User: What is the target, and where does the binder sit on it?

Expert: It is a pentapeptide repeat-containing protein from Nostoc sp., possibly a single domain of it. The site is mostly loops, together with some strand residues.

User: Here are the sequences of the target and the starting 94-residue minibinder.

Target: MTVEELLQRYAAGERDFSGVDLSGANLSGANLSGINLTNADLSSTDLTGSDLTGSDLSGSNFMYSKLRGVRLIGCKFNGTNLLEVEWRTTDFTDVNLSGAINFYSGLLENVLLCNTTMPDSNVITEETYWET

Starting binder: SEAAYVSKKMKNIFEDFEIYLEYAKELGILEEVADPVKEIKKIKVKFDALDAAFGGKESGLKKYQEVFKELSKYNKELFLKVSRARREAVAAAQ

The two are predicted to dock like this:
Amino acid sequence: MTVEELLQRYAAGERDFSGVDLSGANLSGANLSGINLTNADLSSTDLTGSDLTGSDLSGSNFMYSKLRGVRLIGCKFNGTNLLEVEWRTTDFTDVNLSGAINFYSGLLENVLLCNTTMPDSNVITEETYWET
Amino acid sequence: SEAAYVSKKMKNIFEDFEIYLEYAKELGILEEVADPVKEIKKIKVKFDALDAAFGGKESGLKKYQEVFKELSKYNKELFLKVSRARREAVAAAQ
């Protein structure tokens, strides 16, 4: 699926994109809030500054993607592959990462954790800034 | 080199600054973040002069580290203010 096709269908109100191949896509700055990307291939994508608020990412593949400054509140990460994701400057406040795979392999620089459920289901409740 | 590494980290902050400035605008909190935004812009001018003088070479390391410490302070302030405002906006929409 092309980026242009995705964005046109999303703007028309479509939200179910389960299983799509978007590998290598440039989706930086895109509004994709509430999108169903379950089991999608998002490997090597650029999602910098995009809005994924309330999205279902379960079982999707994000390996080698750029997710700098991405909006993630309400996302589902069960079985989501996050191998070597670039998270720089990402706010994980109120984000539930339970069930995410390979989260710690990524670049976690200048990130904020607050009321964040970690991949092992442990919750970081206090506002915690990871500078490096 | 260590100076090149610190210089790169500051370049990364300046790149990501544009994302969070846009978020602040969308959230209507430009006045709340005016001080850290102003300081980051001033530090950018200082960084550009420093990078022109030293080009990331180790002879500039102490100056890069001093600028980075100052930049990190205001970057964190901006980030926390935007995070809190977004959290409030999401809660209000519930």

How do they meet?

Expert: Binder helix 1 lies along the target loops carrying G49, R68, R71, R88 and T89. Helix 3 covers target D91, T93 and E127, plus the strand residues V111, L112 and Y129. Every structure and binding effect here is computed, not measured. Each mutant is built on the running best, initially the starting binder, and compared with it.

User: Take Y23K with R84E. Binder Y23 hydrogen-bonds to the backbone of target G49 and G69 and rests on R71, while binder R84 forms a salt bridge with target E127. What happens?

Expert: The pair is expected to hurt badly, and the model cannot place the binder with confidence. Losing the tyrosine may matter, and both new charges would face like charges on the target, but the causes can't be separated.

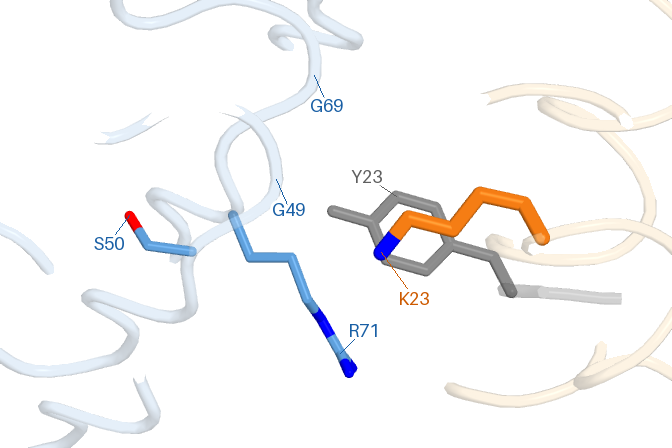
Y23K near target G49, G69 and R71, with the old side chain gray, the new one orange and target residues blue. Each close-up shows one of several predicted models, with close polar atoms joined by dashes; the description keeps to bonds found in a majority of the models.

User: What about N12F? That asparagine lies against target R88 and hydrogen-bonds to it.

Expert: It is expected to hurt. Phenylalanine still touches R88 but cannot make the hydrogen bond, and binder E15 loses its salt bridge to that arginine. The ring probably disturbs this polar cluster, and a new hydrogen bond from binder R87 to target T93 does not compensate.

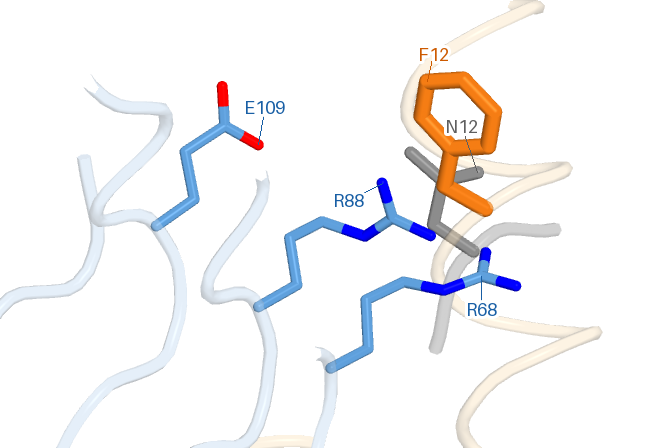
N12F beside target R68, R88 and E109.

User: Suppose Y23V comes with R86F. Y23 has its backbone hydrogen bonds, and binder R86 presses against target R71, positive beside positive.

Expert: Together they are expected to hurt. F86 lies against target R71 and I73, but V23 only grazes R71, and binder N12 loses its hydrogen bond to target R88. The missing tyrosine bonds plausibly outweigh any relief from charge repulsion.

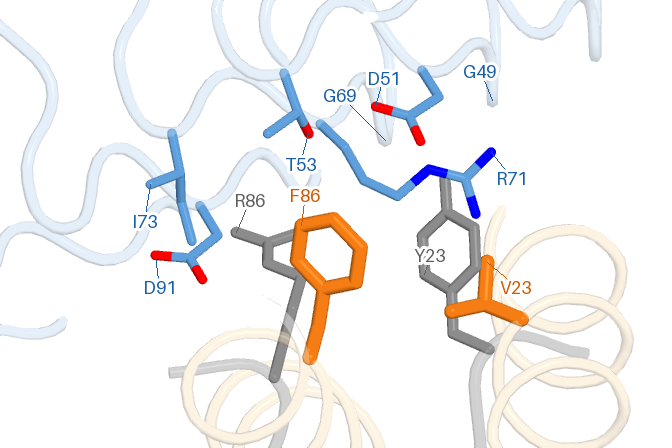
Y23V and R86F with target G49, G69, R71 and I73.

User: And D16N? The aspartate forms salt bridges with target R68 and R88, and touches and hydrogen-bonds to T89.

Expert: This one swap is expected to hurt severely, leaving no reliable binding arrangement. Asparagine is nearly the same size and can still hydrogen-bond, so the negative charge between the target arginines is probably what counts.

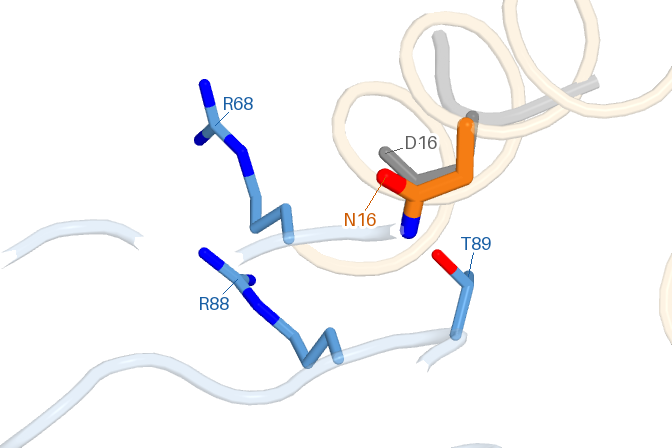
D16N with target R68, R88 and T89.

User: How do R86A and R87P fare? R86 sits against target R71, and R87 touches target T93 and pairs with E127.

Expert: They are expected to hurt a great deal, and the binder's position becomes uncertain. Proline lacks the backbone NH that a helix uses, so distortion of helix 3 is a reasonable guess, though neither swap is tested alone.

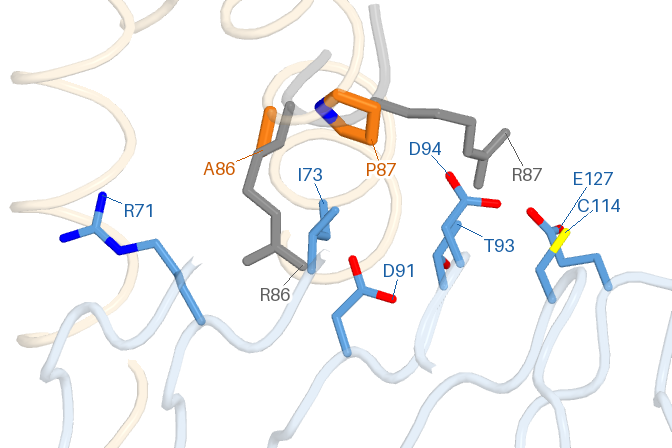
R86A and R87P near target R71, T93 and E127.

User: Consider I19L with Y20M. I19 only brushes target T48, G49, R68 and G69. Y20 rests on target T89 and hydrogen-bonds to its backbone.

Expert: This mutant is expected to help, and it becomes the running best. L19 settles against target G49, and M20 keeps the T89 contact without the hydrogen bond. Binder N12 and N75 gain hydrogen bonds to target E109 and Y129 respectively, and binder F68 meets target E131. The new side chains may seat the helices better, though neither can take the credit alone.

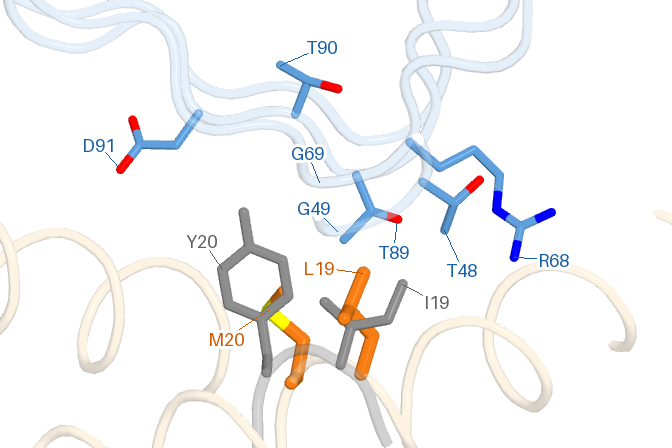
I19L and Y20M with target G49, G69 and T89.

User: What does L30E do? L30, in helix 2, has no lasting contact with the target.

Expert: It is expected to make little difference, so it is not kept. Glutamate makes no steady contact either, presumably because the position lies away from the interface.

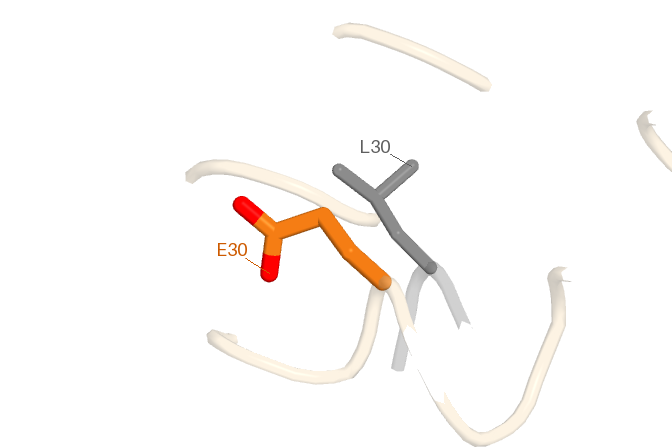
L30E, with no target residue near enough to draw.

User: Now I13V with R84E. In the running best, I13 touches target N110, and R84 pairs with target E127.

Expert: These swaps are expected to hurt. Neither new residue holds on to the target, and binder N12 loses its hydrogen bonds, despite new salt bridges from binder K9 and R87 to target E109 and D91. Valine may be too short, and glutamate may be repelled by E127. The binder still docks with R84E, which suggests Y23K contributes to the earlier loss of docking.

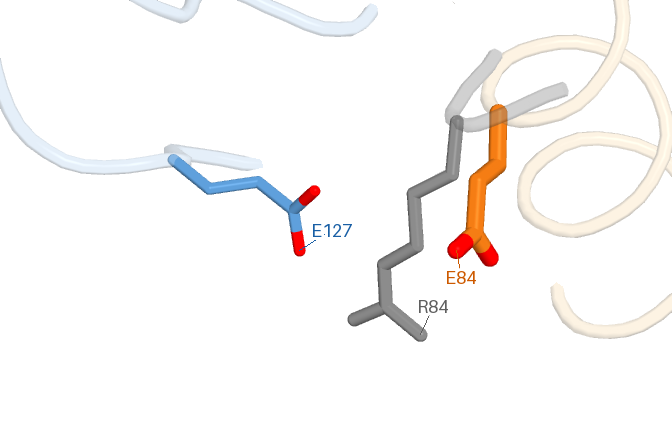
R84E near target E127.

User: What of N12W with D16A? N12 hydrogen-bonds to target R88 and E109, and D16 engages target R68, R88 and T89.

Expert: The combination is expected to hurt heavily, with no dependable placement of the binder. Removing the charge at 16 could be enough, judging by D16N, and the bulky tryptophan may add to the damage.

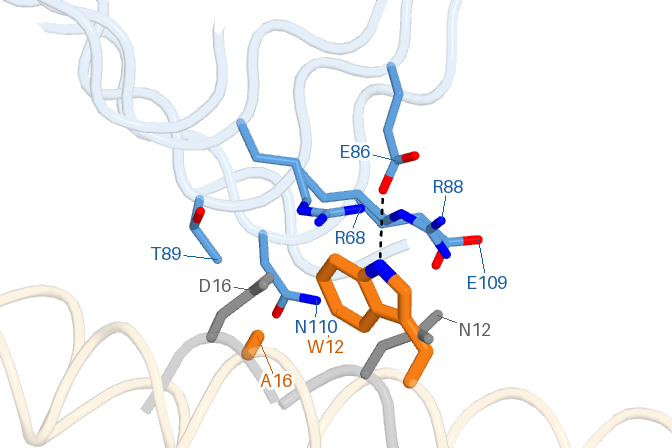
N12W and D16A near target R68, R88 and E109.

User: And D16P with L19F? D16 holds the same arginines, and L19 lies on target G49.

Expert: They are expected to hurt greatly, and the model settles on no convincing complex. Proline removes the charge and probably strains helix 1, so this says little about phenylalanine at 19.

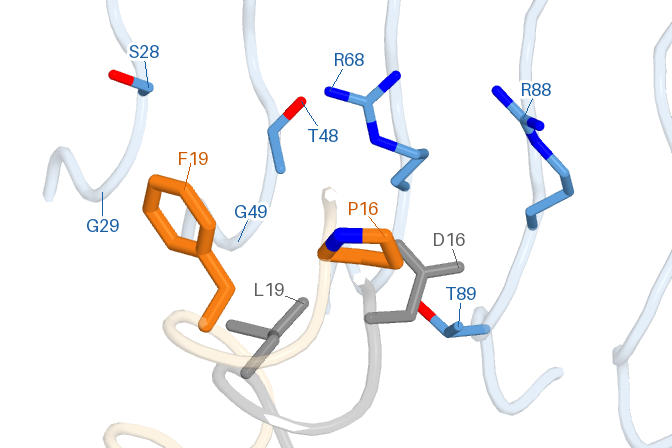
D16P and L19F near target G49, R68 and R88.

User: Try L80N. The leucine nestles against target L112 and E127.

Expert: That swap is expected to hurt. Asparagine keeps only a faint contact with L112. A small polar amide probably covers that hydrophobic side chain less well than leucine does.

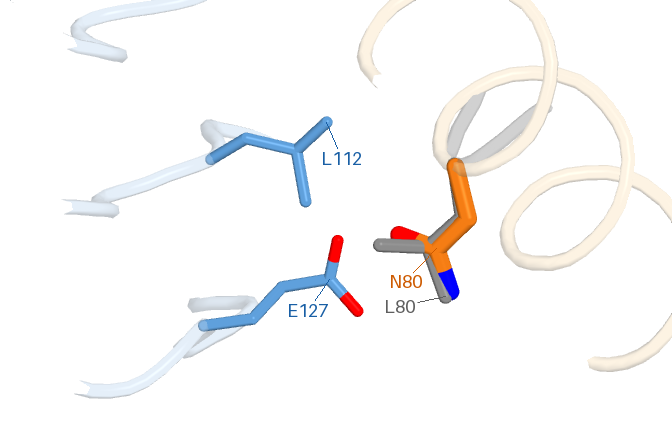
L80N beside target L112 and E127.

User: How about N75F? Binder N75 hydrogen-bonds to target Y129.

Expert: Phenylalanine is expected to help, and this mutant is the new running best. The ring lies against target T89 and N110. The Y129 bond goes, as do binder N12's hydrogen bonds and binder F68's contact with target E131. Burying more surface likely pays better here than those polar contacts do.

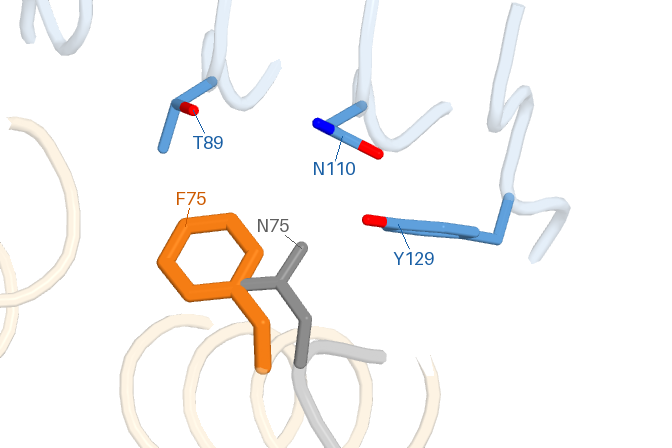
N75F with target T89, N110 and Y129.

User: What if L80N is combined with S83H? L80 touches target L112 and E127, and S83 hydrogen-bonds to target D91.

Expert: The two are expected to hurt sharply. N80 has no steady contact, H83 touches D91 without the hydrogen bond, and binder R84 loses target E127. The drop is larger than for L80N alone, so histidine may crowd the site, although the background also differs by N75F.

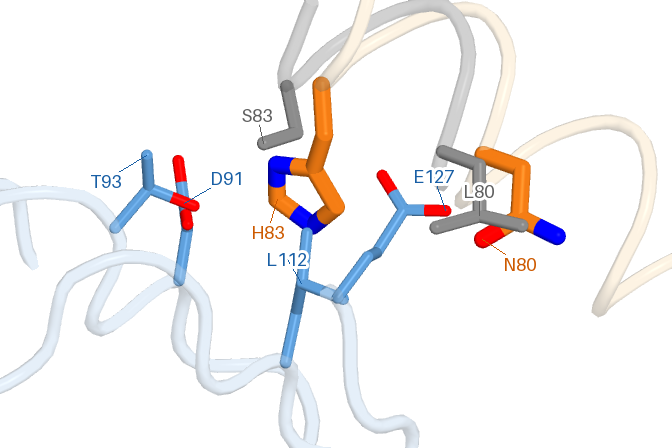
L80N and S83H with target D91, L112 and E127.

User: Take R87Y with V90F. R87 touches target T93 and pairs with E127, while V90 rests on target I73.

Expert: They are expected to leave binding about the same, and are not kept. Y87 touches target I73, T93 and D94, hydrogen-bonding to D94, and F90 spans target T53 and I73. However, the R87 salt bridge, binder S83's hydrogen bond and some packing by binder L19 and L80 disappear. Gains and losses seem to cancel.

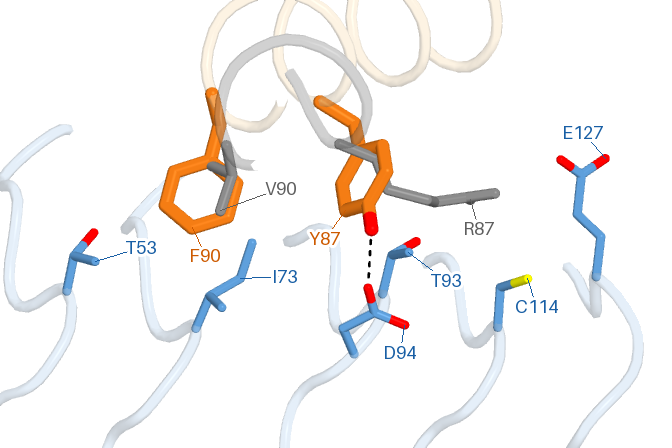
R87Y and V90F with target T53, I73, T93 and D94.

User: And Y23I with S83D? Y23 bonds to the target backbone at G49 and G69, and S83 to target D91.

Expert: This pair is expected to hurt a lot. I23 makes no lasting contact, and binder L19 comes off target G49. D83 hydrogen-bonds to target T93 but brings a negative charge close to target D91 and E127. Both the lost tyrosine and the repulsion are plausible causes.

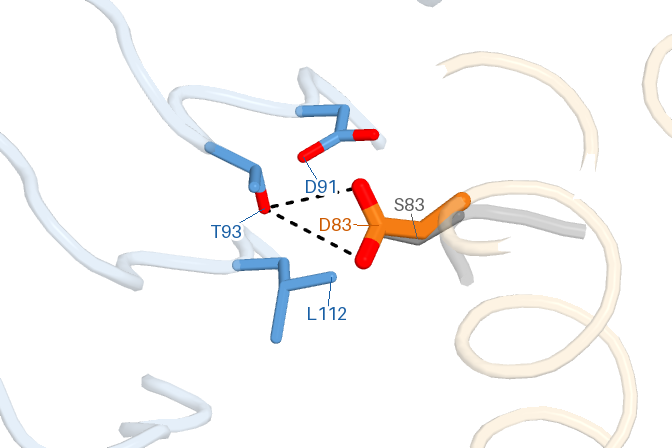
S83D with target D91, T93 and L112.

User: What about R84N with R87S? Both arginines form salt bridges with target E127, and R87 also touches T93.

Expert: They are expected neither to help nor to hurt appreciably, so the running best stands. N84 has no steady contact, S87 skims target I73, T93 and D94, and binder N12 regains its bond to target R88. The E127 bridges appear dispensable, perhaps because water competes well for those charges.

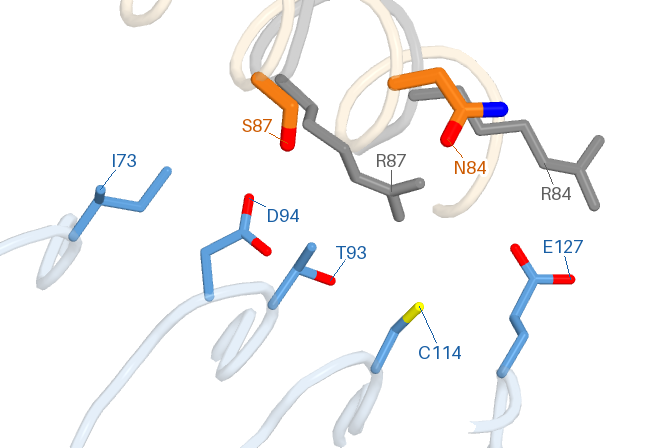
R84N and R87S near target T93, D94 and E127.

User: Consider D16L with R86I. D16 contacts target R68, R88 and T89, and R86 lies against target R71.

Expert: The mutant is expected to hurt severely, with no trustworthy docked structure. As in every mutant that replaces D16, the target arginines lose that negative partner, which probably masks any effect of isoleucine.

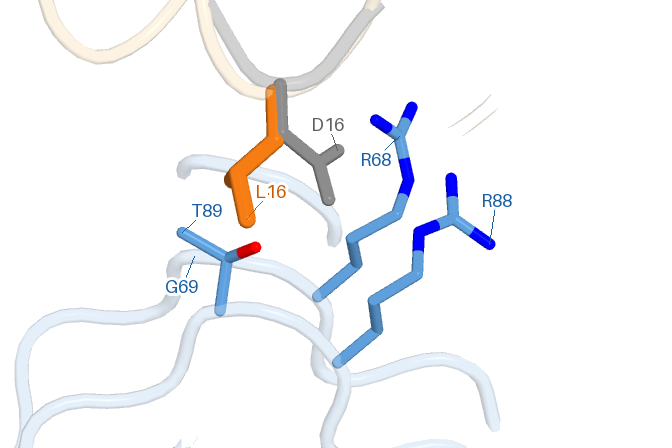
D16L overlaid on the earlier design's pose, with target R68, R88 and T89.

User: How do G60A and R86N fare? G60 is in a binder loop with no steady target contact, and R86 is still against target R71.

Expert: They are expected to help, and they join the running best. A60 stays off the target, and N86 only lightly meets target R71 and I73. Binder N12 bonds to target R88 again, binder F68 and V90 gain contacts with target E131 and T53, and both E127 salt bridges go. Relieving repulsion with R71 may contribute, as may a stiffer loop. Neither swap is isolated, and the other R86 replacements all come in mutants that fare worse.

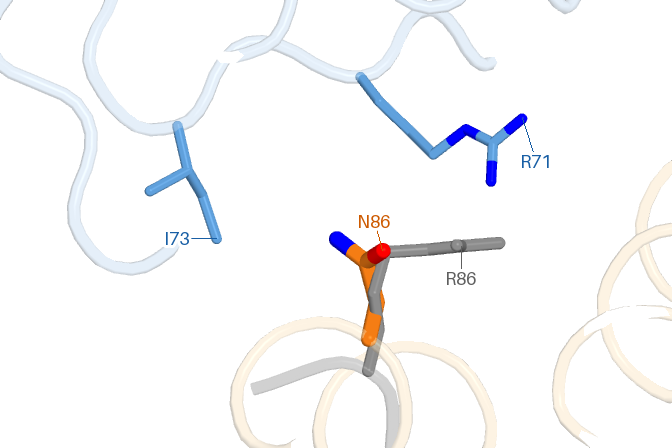
R86N beside target R71 and I73.

User: Which design is best overall?

Expert: That last mutant, which carries I19L, Y20M, G60A, N75F and R86N. It is predicted to bind far better than the start, with a confidently modelled interface.

Final binder: SEAAYVSKKMKNIFEDFELMLEYAKELGILEEVADPVKEIKKIKVKFDALDAAFGGKESALKKYQEVFKELSKYFKELFLKVSRANREAVAAAQ

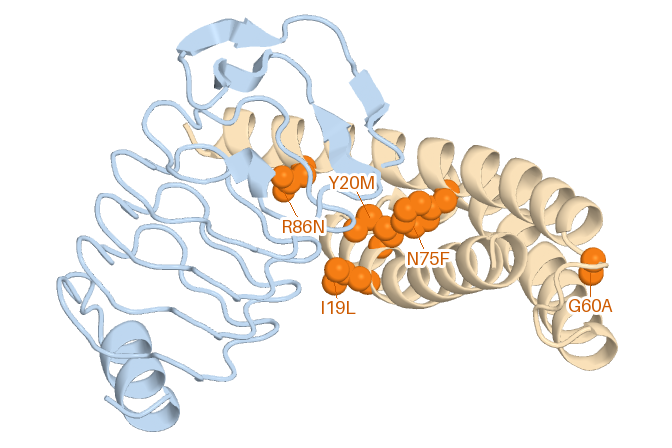
The final complex, with the target pale blue, the binder pale orange and the side chains that differ from the start as orange spheres.

User: So what does this target want from a binder?

Expert: The predictions most clearly favor aspartate at binder position 16, between target R68 and R88, supported by E15 and the small polar N12. They also favor tyrosine at 23, reaching the target backbone at G49 and G69, though it is only ever replaced alongside another swap. Leucine at 19 and methionine at 20 work as a pair against target G49 and T89.

On helix 3, they favor hydrophobic packing from F75 on target T89 and L80 on target L112. Binder F79 lies broadly across the same patch but is untested. Small, neutral S83 seems to suit target D91, and N86, together with A60, is preferred to arginine beside target R71. Positions 84 and 87 can do without their salt bridges.

The predictions argue against an uncharged residue at 16, a large ring at 12 and a small polar residue at 80. Less certainly, they also disfavor proline in either contact helix and a negative charge facing target D91 or E127.